User: How does a small helical binder grip a surface where greasy leucines and isoleucines lie right beside charged side chains? The target is a DUF488 family protein from Eubacteriales, possibly a single domain of it, and the binder has 66 residues.

Target: MVYSQEAGQKALGKKLCTIGFSRKSLRRFIELLKEAGVQRVVDVRLHNTSQLAGFAKKEDLEYILSLVEIDYIHLPGLAPPEELLRAYQGKKVSWNEYQREFLKILEERRAEECWGREINPKEINCLLCTEDRPEHCHRRLVAEYLVRYDPAIVVEHLF

Starting binder: GLSPGEREEAERALREAFRETGSLASPRFRRMARRLARRLGGNRRELLYAMMLAVDEWEEEERRRQ

Modelled complex:
Amino acid sequence: MVYSQEAGQKALGKKLCTIGFSRKSLRRFIELLKEAGVQRVVDVRLHNTSQLAGFAKKEDLEYILSLVEIDYIHLPGLAPPEELLRAYQGKKVSWNEYQREFLKILEERRAEECWGREINPKEINCLLCTEDRPEHCHRRLVAEYLVRYDPAIVVEHLF
Amino acid sequence: GLSPGEREEAERALREAFRETGSLASPRFRRMARRLARRLGGNRRELLYAMMLAVDEWEEEERRRQ
Repeated sequence: MVYSQEAGQKALGKKLCTIGFSRKSLRRFIELLKEAGVQRVVDVRLHNTSQLAGFAKKEDLEYILSLVEIDYIHLPGLAPPEELLRAYQGKKVSWNEYQREFLKILEERRAEECWGREINPKEINCLLCTEDRPEHCHRRLVAEYLVRYDPAIVVEHLF
Repeated sequence: GLSPGEREEAERALREAFRETGSLASPRFRRMARRLARRLGGNRRELLYAMMLAVDEWEEEERRRQ
């Protein structure tokens, strides 16, 4: 009985979703969040206010999410620093170099402590970035970093 | 709820407010959204649907202009 309850918790785990804005209508974006049971969107973008179109601007997104009772928080401590982001976008560093540097930065920042202070792990949280796919996106690196510190986290990338 | 004609008119107003500002968070858009929400008896799902239509139609129009 007790082992079954513990196994059930480990099997279900602490669900952490990720999602990106690109190539999604607002309808599809909201559907994915609701189908996954997301209760809080955690915005890990460095830039999220100006020169964005559609529903991607922080103020627009926060308002929309409030209408479906999904909380919103921006954690810039989980975003890449300006110089590293520019180096990757300008092809001065490869993805592998970017990954190594960003993971070092997360450690130096003690990002797991920021996460622990700001985020209720009993709720279903979803990391938000721009890219459609997670493979070459820092949101995946953040998720993997958090799993190192809490192996009960089960990551689900939403498409 | 709203009649089909009233809903279409309210949705048109939301589209126009979005088109003017490019923002769902603009004061004008929020005023129109609040007015619609009141008429919908606070039904947030119907309000969100109307907002989704406004964004989708704007994006379609932008694609045609490009």

Advisor: It has to cover the nonpolar groups without stranding the polar ones away from water. At the start, a binder loop meets target Asp60, while the binder's third helix lies across target Leu26, Ile30, Leu67 and Val68. All structures here are computed, and the effects on binding are inferred from them, not measured.

User: In that loop, binder Leu24 touches target Asp60 and Ile64, and its backbone hydrogen-bonds to Asp60. What does L24V do?

Advisor: Predicted binding is unchanged, so the starting sequence remains the working design. The variant's placement is uncertain, leaving valine's contacts unknown.

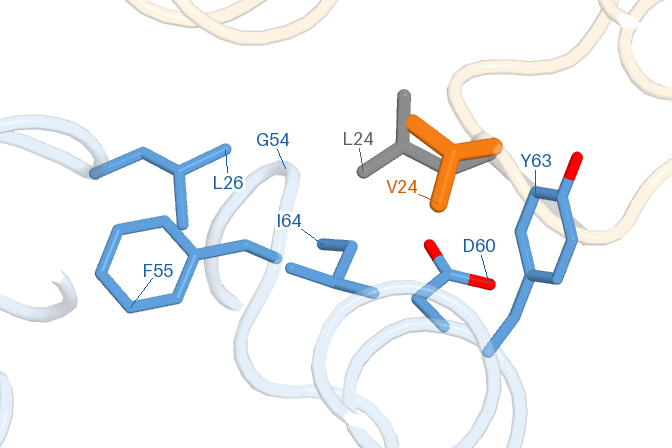
L24V near target Asp60, Tyr63 and Ile64, with the old side chain gray, the new one orange and target residues blue. Throughout, dashed lines are the polar contacts of just the one model drawn; a bond that most other predictions lack is treated as absent in the text.

User: What if L24V comes with R45W? Binder Arg45, in the third helix, has no consistent partner on the target.

Advisor: Again predicted binding is unchanged, and neither change is kept. Val24 rests against target Asp60, Tyr63 and Ile64, while Trp45 reaches target Lys34 and Val68. The added contacts bring no net benefit.

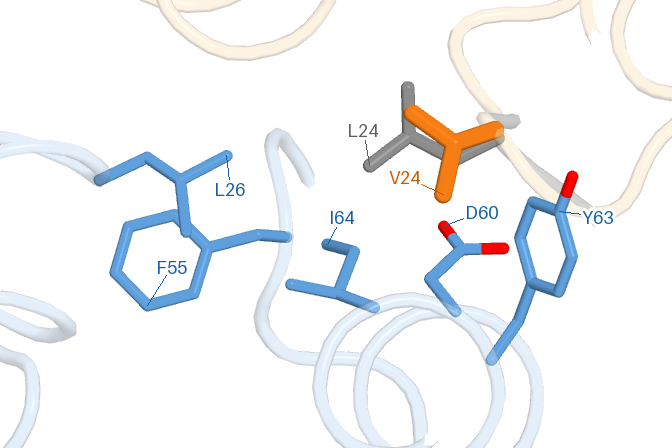
L24V beside target Asp60, Tyr63 and Ile64.

User: And R45E alone, reversing the charge of that unpartnered arginine?

Advisor: It leaves predicted binding unchanged and is not adopted. Glu45 forms a salt bridge with target Lys34, but such a pair may only repay the cost of pulling both charges partly out of water.

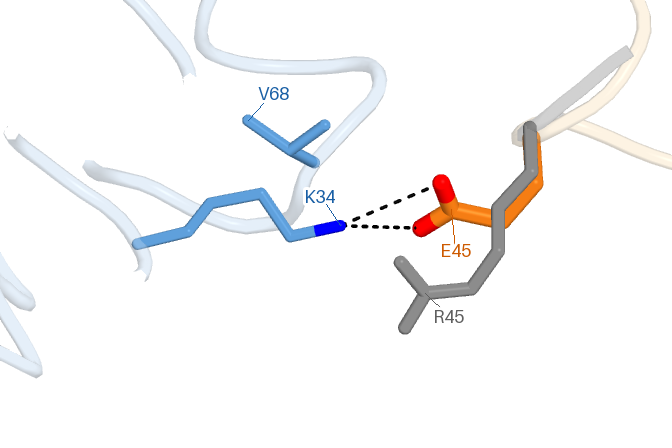
R45E with target Lys34 and Val68.

User: Binder Gly22, in the loop, just grazes target Lys57 and Asp60. How does G22Y fare?

Advisor: Predicted binding is reduced, so glycine stays. The complex cannot be modelled reliably. Glycine allows backbone angles that other residues resist, and the loop may depend on that.

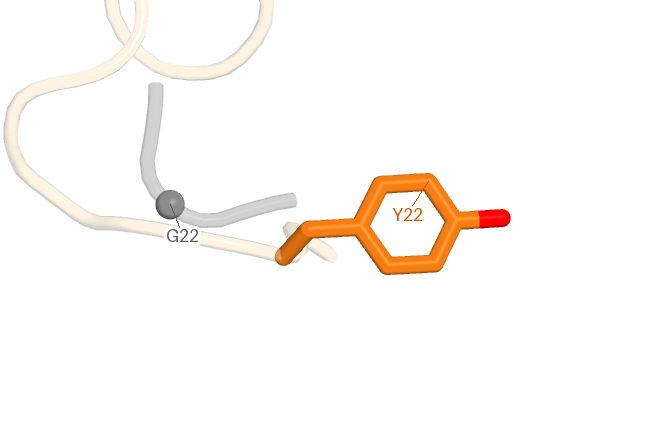
G22Y laid onto the earlier design's pose, with no target residue close enough to draw.

User: What about L47K? Binder Leu47, in the third helix, only brushes target Leu67.

Advisor: This design has reduced predicted binding and is dropped. No dependable arrangement emerges. Losing so faint a contact explains little, though leucine may also support the binder's own fold in a way that charged lysine cannot.

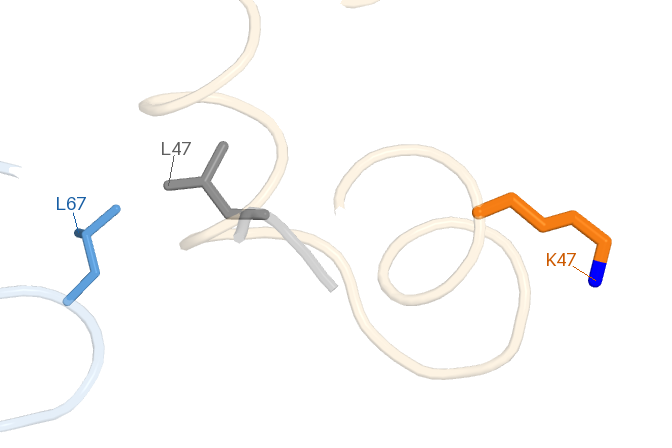
L47K laid onto the earlier design's pose, near target Leu67.

User: Further along that helix, binder Met52 lies against target Leu26, Arg27 and Ile30. What happens with M52L?

Advisor: Predicted binding is greatly improved, and this becomes the working design. The binder shifts, placing Leu52 against target Tyr63, Ile64 and Leu67. Binder Ala25 gains target Tyr63, and binder Arg45 gains target Leu67 and Glu69. Meanwhile binder Leu24 loses its packing against target Asp60 and Ile64, and binder Arg44 loses its salt bridge to target Glu69. The shorter, branched leucine probably permits a better seating of the whole helix.

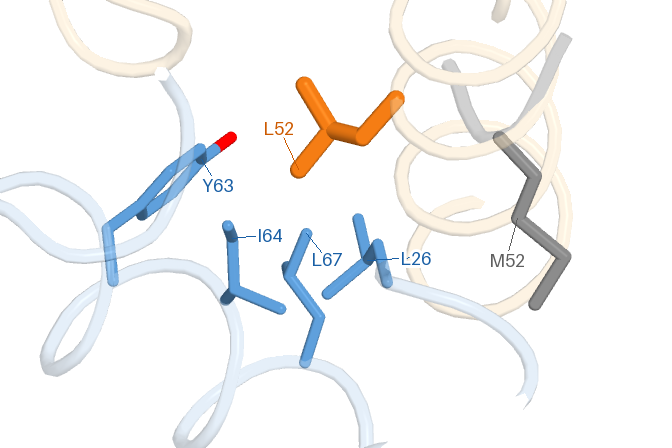
M52L with target Leu26, Tyr63, Ile64 and Leu67, the old binder laid onto the new pose.

User: Binder Glu57 forms a salt bridge with target Arg27, while binder Glu59, on the same helix, has no regular contact. What do E57Q and E59L do together?

Advisor: They give improved predicted binding, and both enter the working design. Neither Gln57 nor Leu59 keeps a contact with the target, so contacts do not explain the gain. Removing two negative charges might help near the target's acidic residues, but neither change can be credited individually.

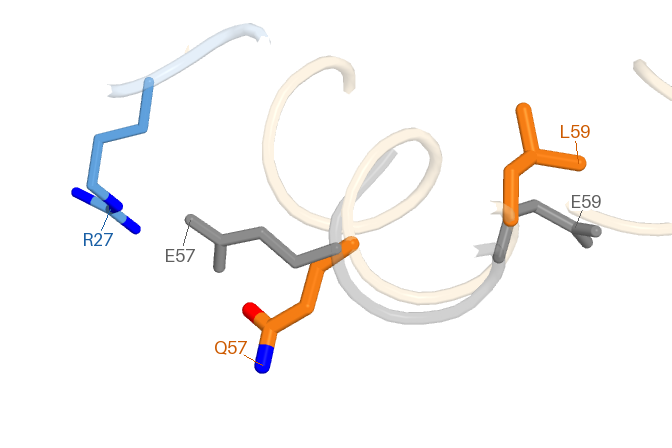
E57Q and E59L, with target Arg27.

User: Binder Tyr49, in the third helix, now sits against target Ile30, Leu67 and Val68. How does Y49W compare?

Advisor: Predicted binding is sharply reduced, and tyrosine is retained. Trp49 still touches target Ile30 and Val68 but trades Leu67 for Leu26. The larger double ring probably fits this nonpolar patch less well.

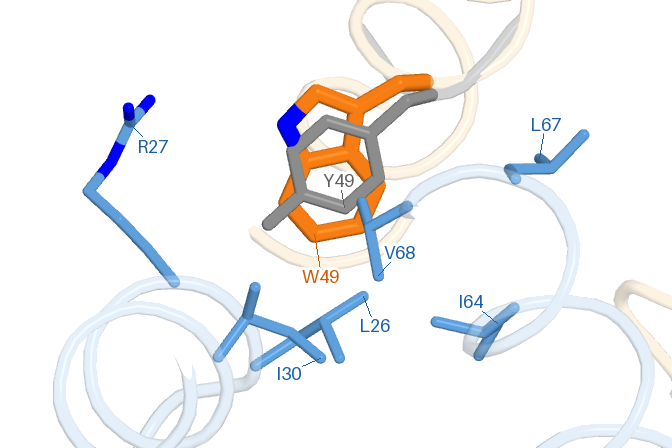
Y49W among target Leu26, Ile30, Leu67 and Val68.

User: Consider F18Y with N43S. Binder Phe18 is in the first helix and Asn43 is in a loop, and neither consistently touches the target.

Advisor: The pair leaves predicted binding much reduced and is discarded. Tyr18 just skims target Gly54, and Ser43 has no lasting partner, which hardly explains the loss. Either change might disturb the binder's own shape.

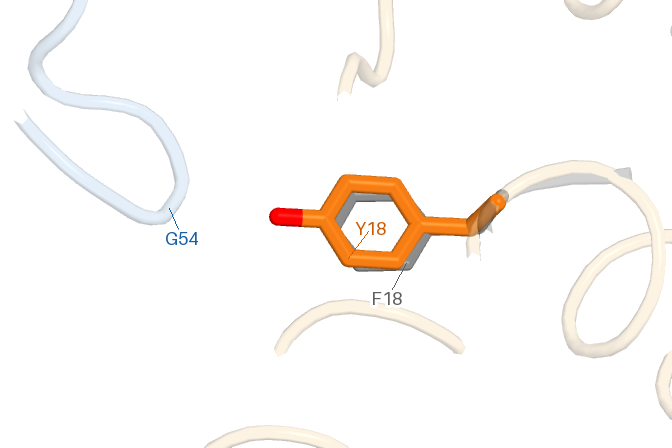
F18Y near target Gly54.

User: Binder Arg45 now lies against target Leu67 and forms a salt bridge with target Glu69. What does R45E do in this setting?

Advisor: Here predicted binding is greatly reduced, so arginine stays. Glu45 has only a faint contact with target Leu67, and binder Tyr49 loses that leucine. The salt bridge is gone, and the new carboxylate probably repels target Glu69. The same change was neutral before the binder shifted, presumably because arginine then had no partner to lose.

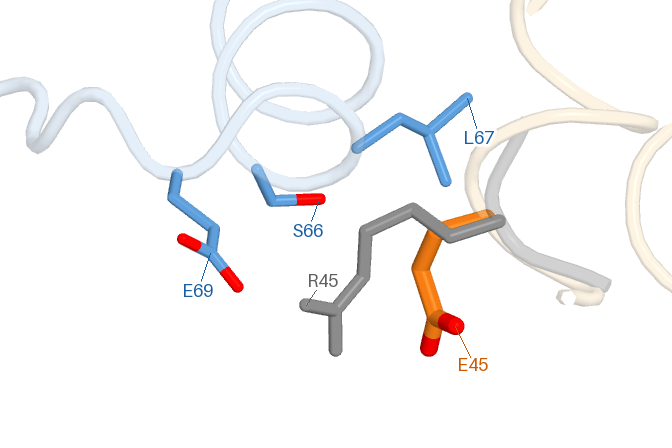
R45E with target Ser66, Leu67 and Glu69.

User: Back in the loop, binder Ala25 nestles against target Glu59, Asp60 and Tyr63. What about A25F?

Advisor: Predicted binding is strongly reduced, and alanine is kept. The binder's position becomes uncertain. A space that suits a methyl group probably cannot take a phenyl ring without displacing the loop.

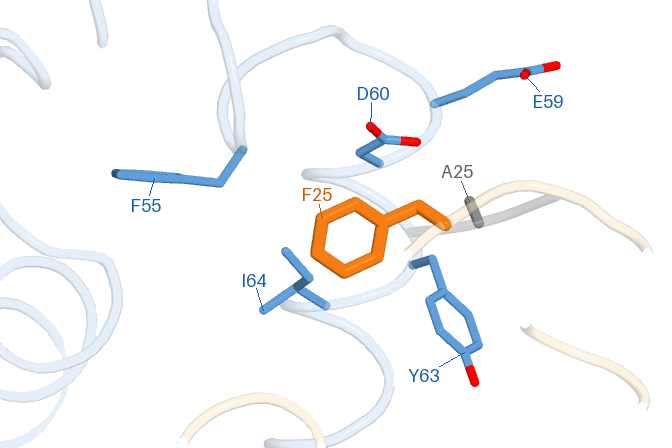
A25F beside target Glu59, Asp60 and Tyr63.

User: Binder Leu53, in the third helix, touches target Leu26 and Arg27. How does L53W turn out?

Advisor: It brings a large reduction in predicted binding and is not carried forward. There is no trustworthy model of the complex, but tryptophan may be too bulky to let the helix lie close.

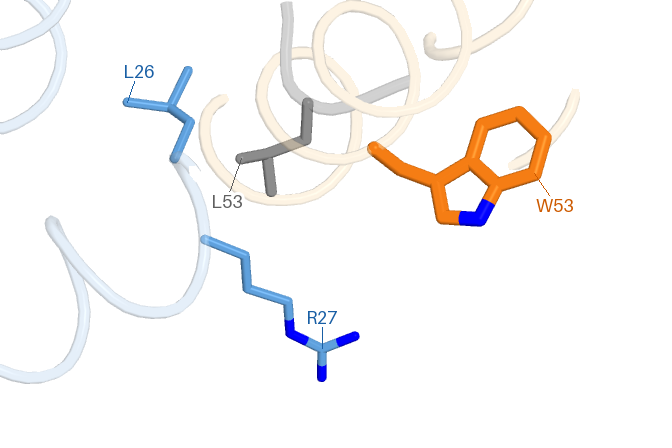
L53W beside target Leu26 and Arg27.

User: Suppose G22H and L59F come together. Binder Gly22 now makes a backbone hydrogen bond to target Lys57, while binder Leu59 has no regular contact.

Advisor: Predicted binding is greatly reduced, so the working design stands. The variant has no reliable placement. Histidine may upset the loop, as tyrosine seemed to, but Phe59 could also be responsible.

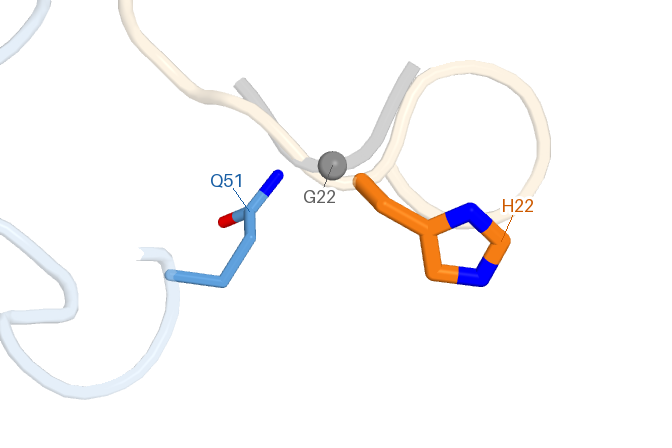
G22H laid onto the earlier design's pose, near target Gln51.

User: Binder Asp56, in the third helix, touches target Leu26 and hydrogen-bonds to its backbone. What does D56E do?

Advisor: Although the charge is the same, predicted binding is sharply reduced, and aspartate stays. The new contacts cannot be trusted. A bond to backbone needs precise geometry, and glutamate's extra methylene probably carries the carboxylate too far.

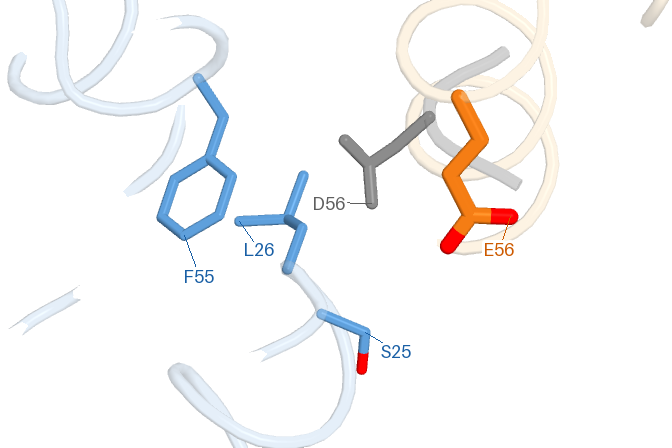
D56E with target Ser25, Leu26 and Phe55.

User: What about R34L with L52R? Binder Arg34, in the second helix, has no consistent target contact, and binder Leu52 lies against target Tyr63, Ile64 and Leu67.

Advisor: Together they leave predicted binding greatly reduced, and both are dropped. The model gives no dependable docking. Burying a long, charged arginine among nonpolar side chains is a plausible cause, though R34L may contribute.

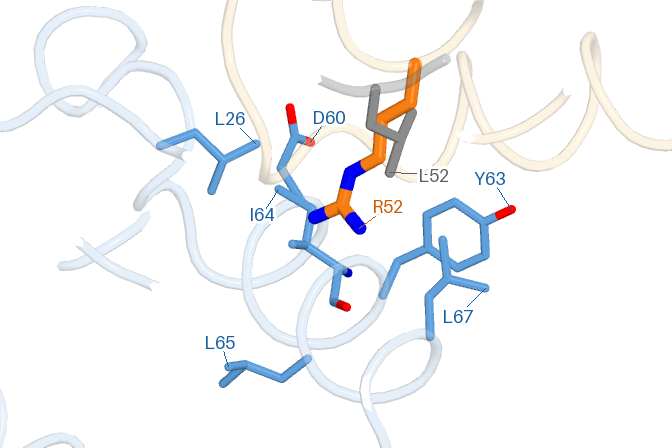
L52R laid onto the earlier design's pose, among target Tyr63, Ile64 and Leu67.

User: And L52A, at that same leucine against target Tyr63, Ile64 and Leu67?

Advisor: Predicted binding is improved, and this becomes the working design. Ala52 only grazes target Leu26, while binder Tyr49 now also reaches target Ile64. With leucine outdoing methionine and alanine outdoing leucine, a smaller side chain here probably lets its neighbors settle more closely.

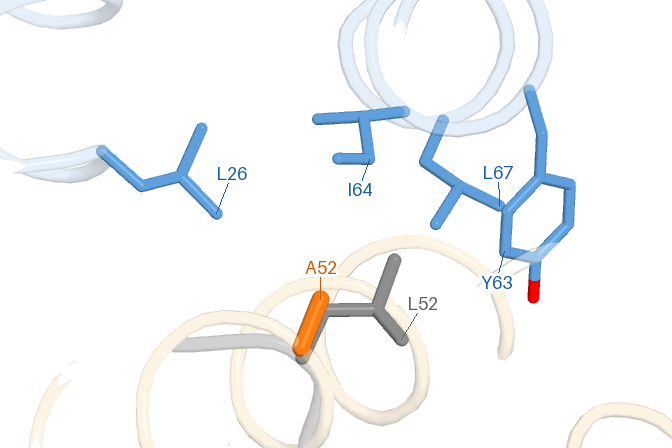
L52A with target Leu26, Tyr63, Ile64 and Leu67.

User: Which design is best overall?

Advisor: The one carrying M52A, E57Q and E59L relative to the start. Its predicted binding is greatly improved, and its interface is modelled with confidence.

Final binder: GLSPGEREEAERALREAFRETGSLASPRFRRMARRLARRLGGNRRELLYAMALAVDQWLEEERRRQ

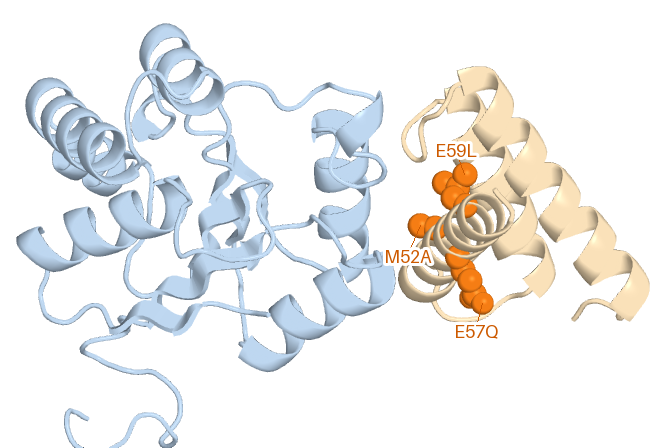
The whole final complex, with the target pale blue, the binder pale orange and the side chains that differ from the start as orange spheres.

User: So what does this target want from a binder?

Advisor: The predictions favor a compact loop and a closely seated helix. In the binder's loop, Gly22 hydrogen-bonds through its backbone to target Lys57, Ser23 and the Leu24 backbone bond to target Asp60, and little Ala25 fits against target Glu59 and Tyr63. Binder Arg30, from the second helix, also touches that tyrosine.

On the binder's third helix, they favor tyrosine at 49 against target Ile30, Ile64, Leu67 and Val68, flanked by Leu48 against target Leu67 and Leu53 against target Leu26 and Arg27. Binder position 52 does best with small, nonpolar alanine. Two polar contacts border this patch: a positive arginine at binder 45 for target Glu69, and a short aspartate at binder 56 for the backbone of target Leu26. Neutral residues at binder 57 and 59 are favored as a pair.

The predictions argue against bulky rings at binder 22, 25 and 53, tryptophan at 49, lysine at 47, a longer acid at 56, and a negative charge at 45 once it faces target Glu69. Close fit appears to matter more here than added bulk.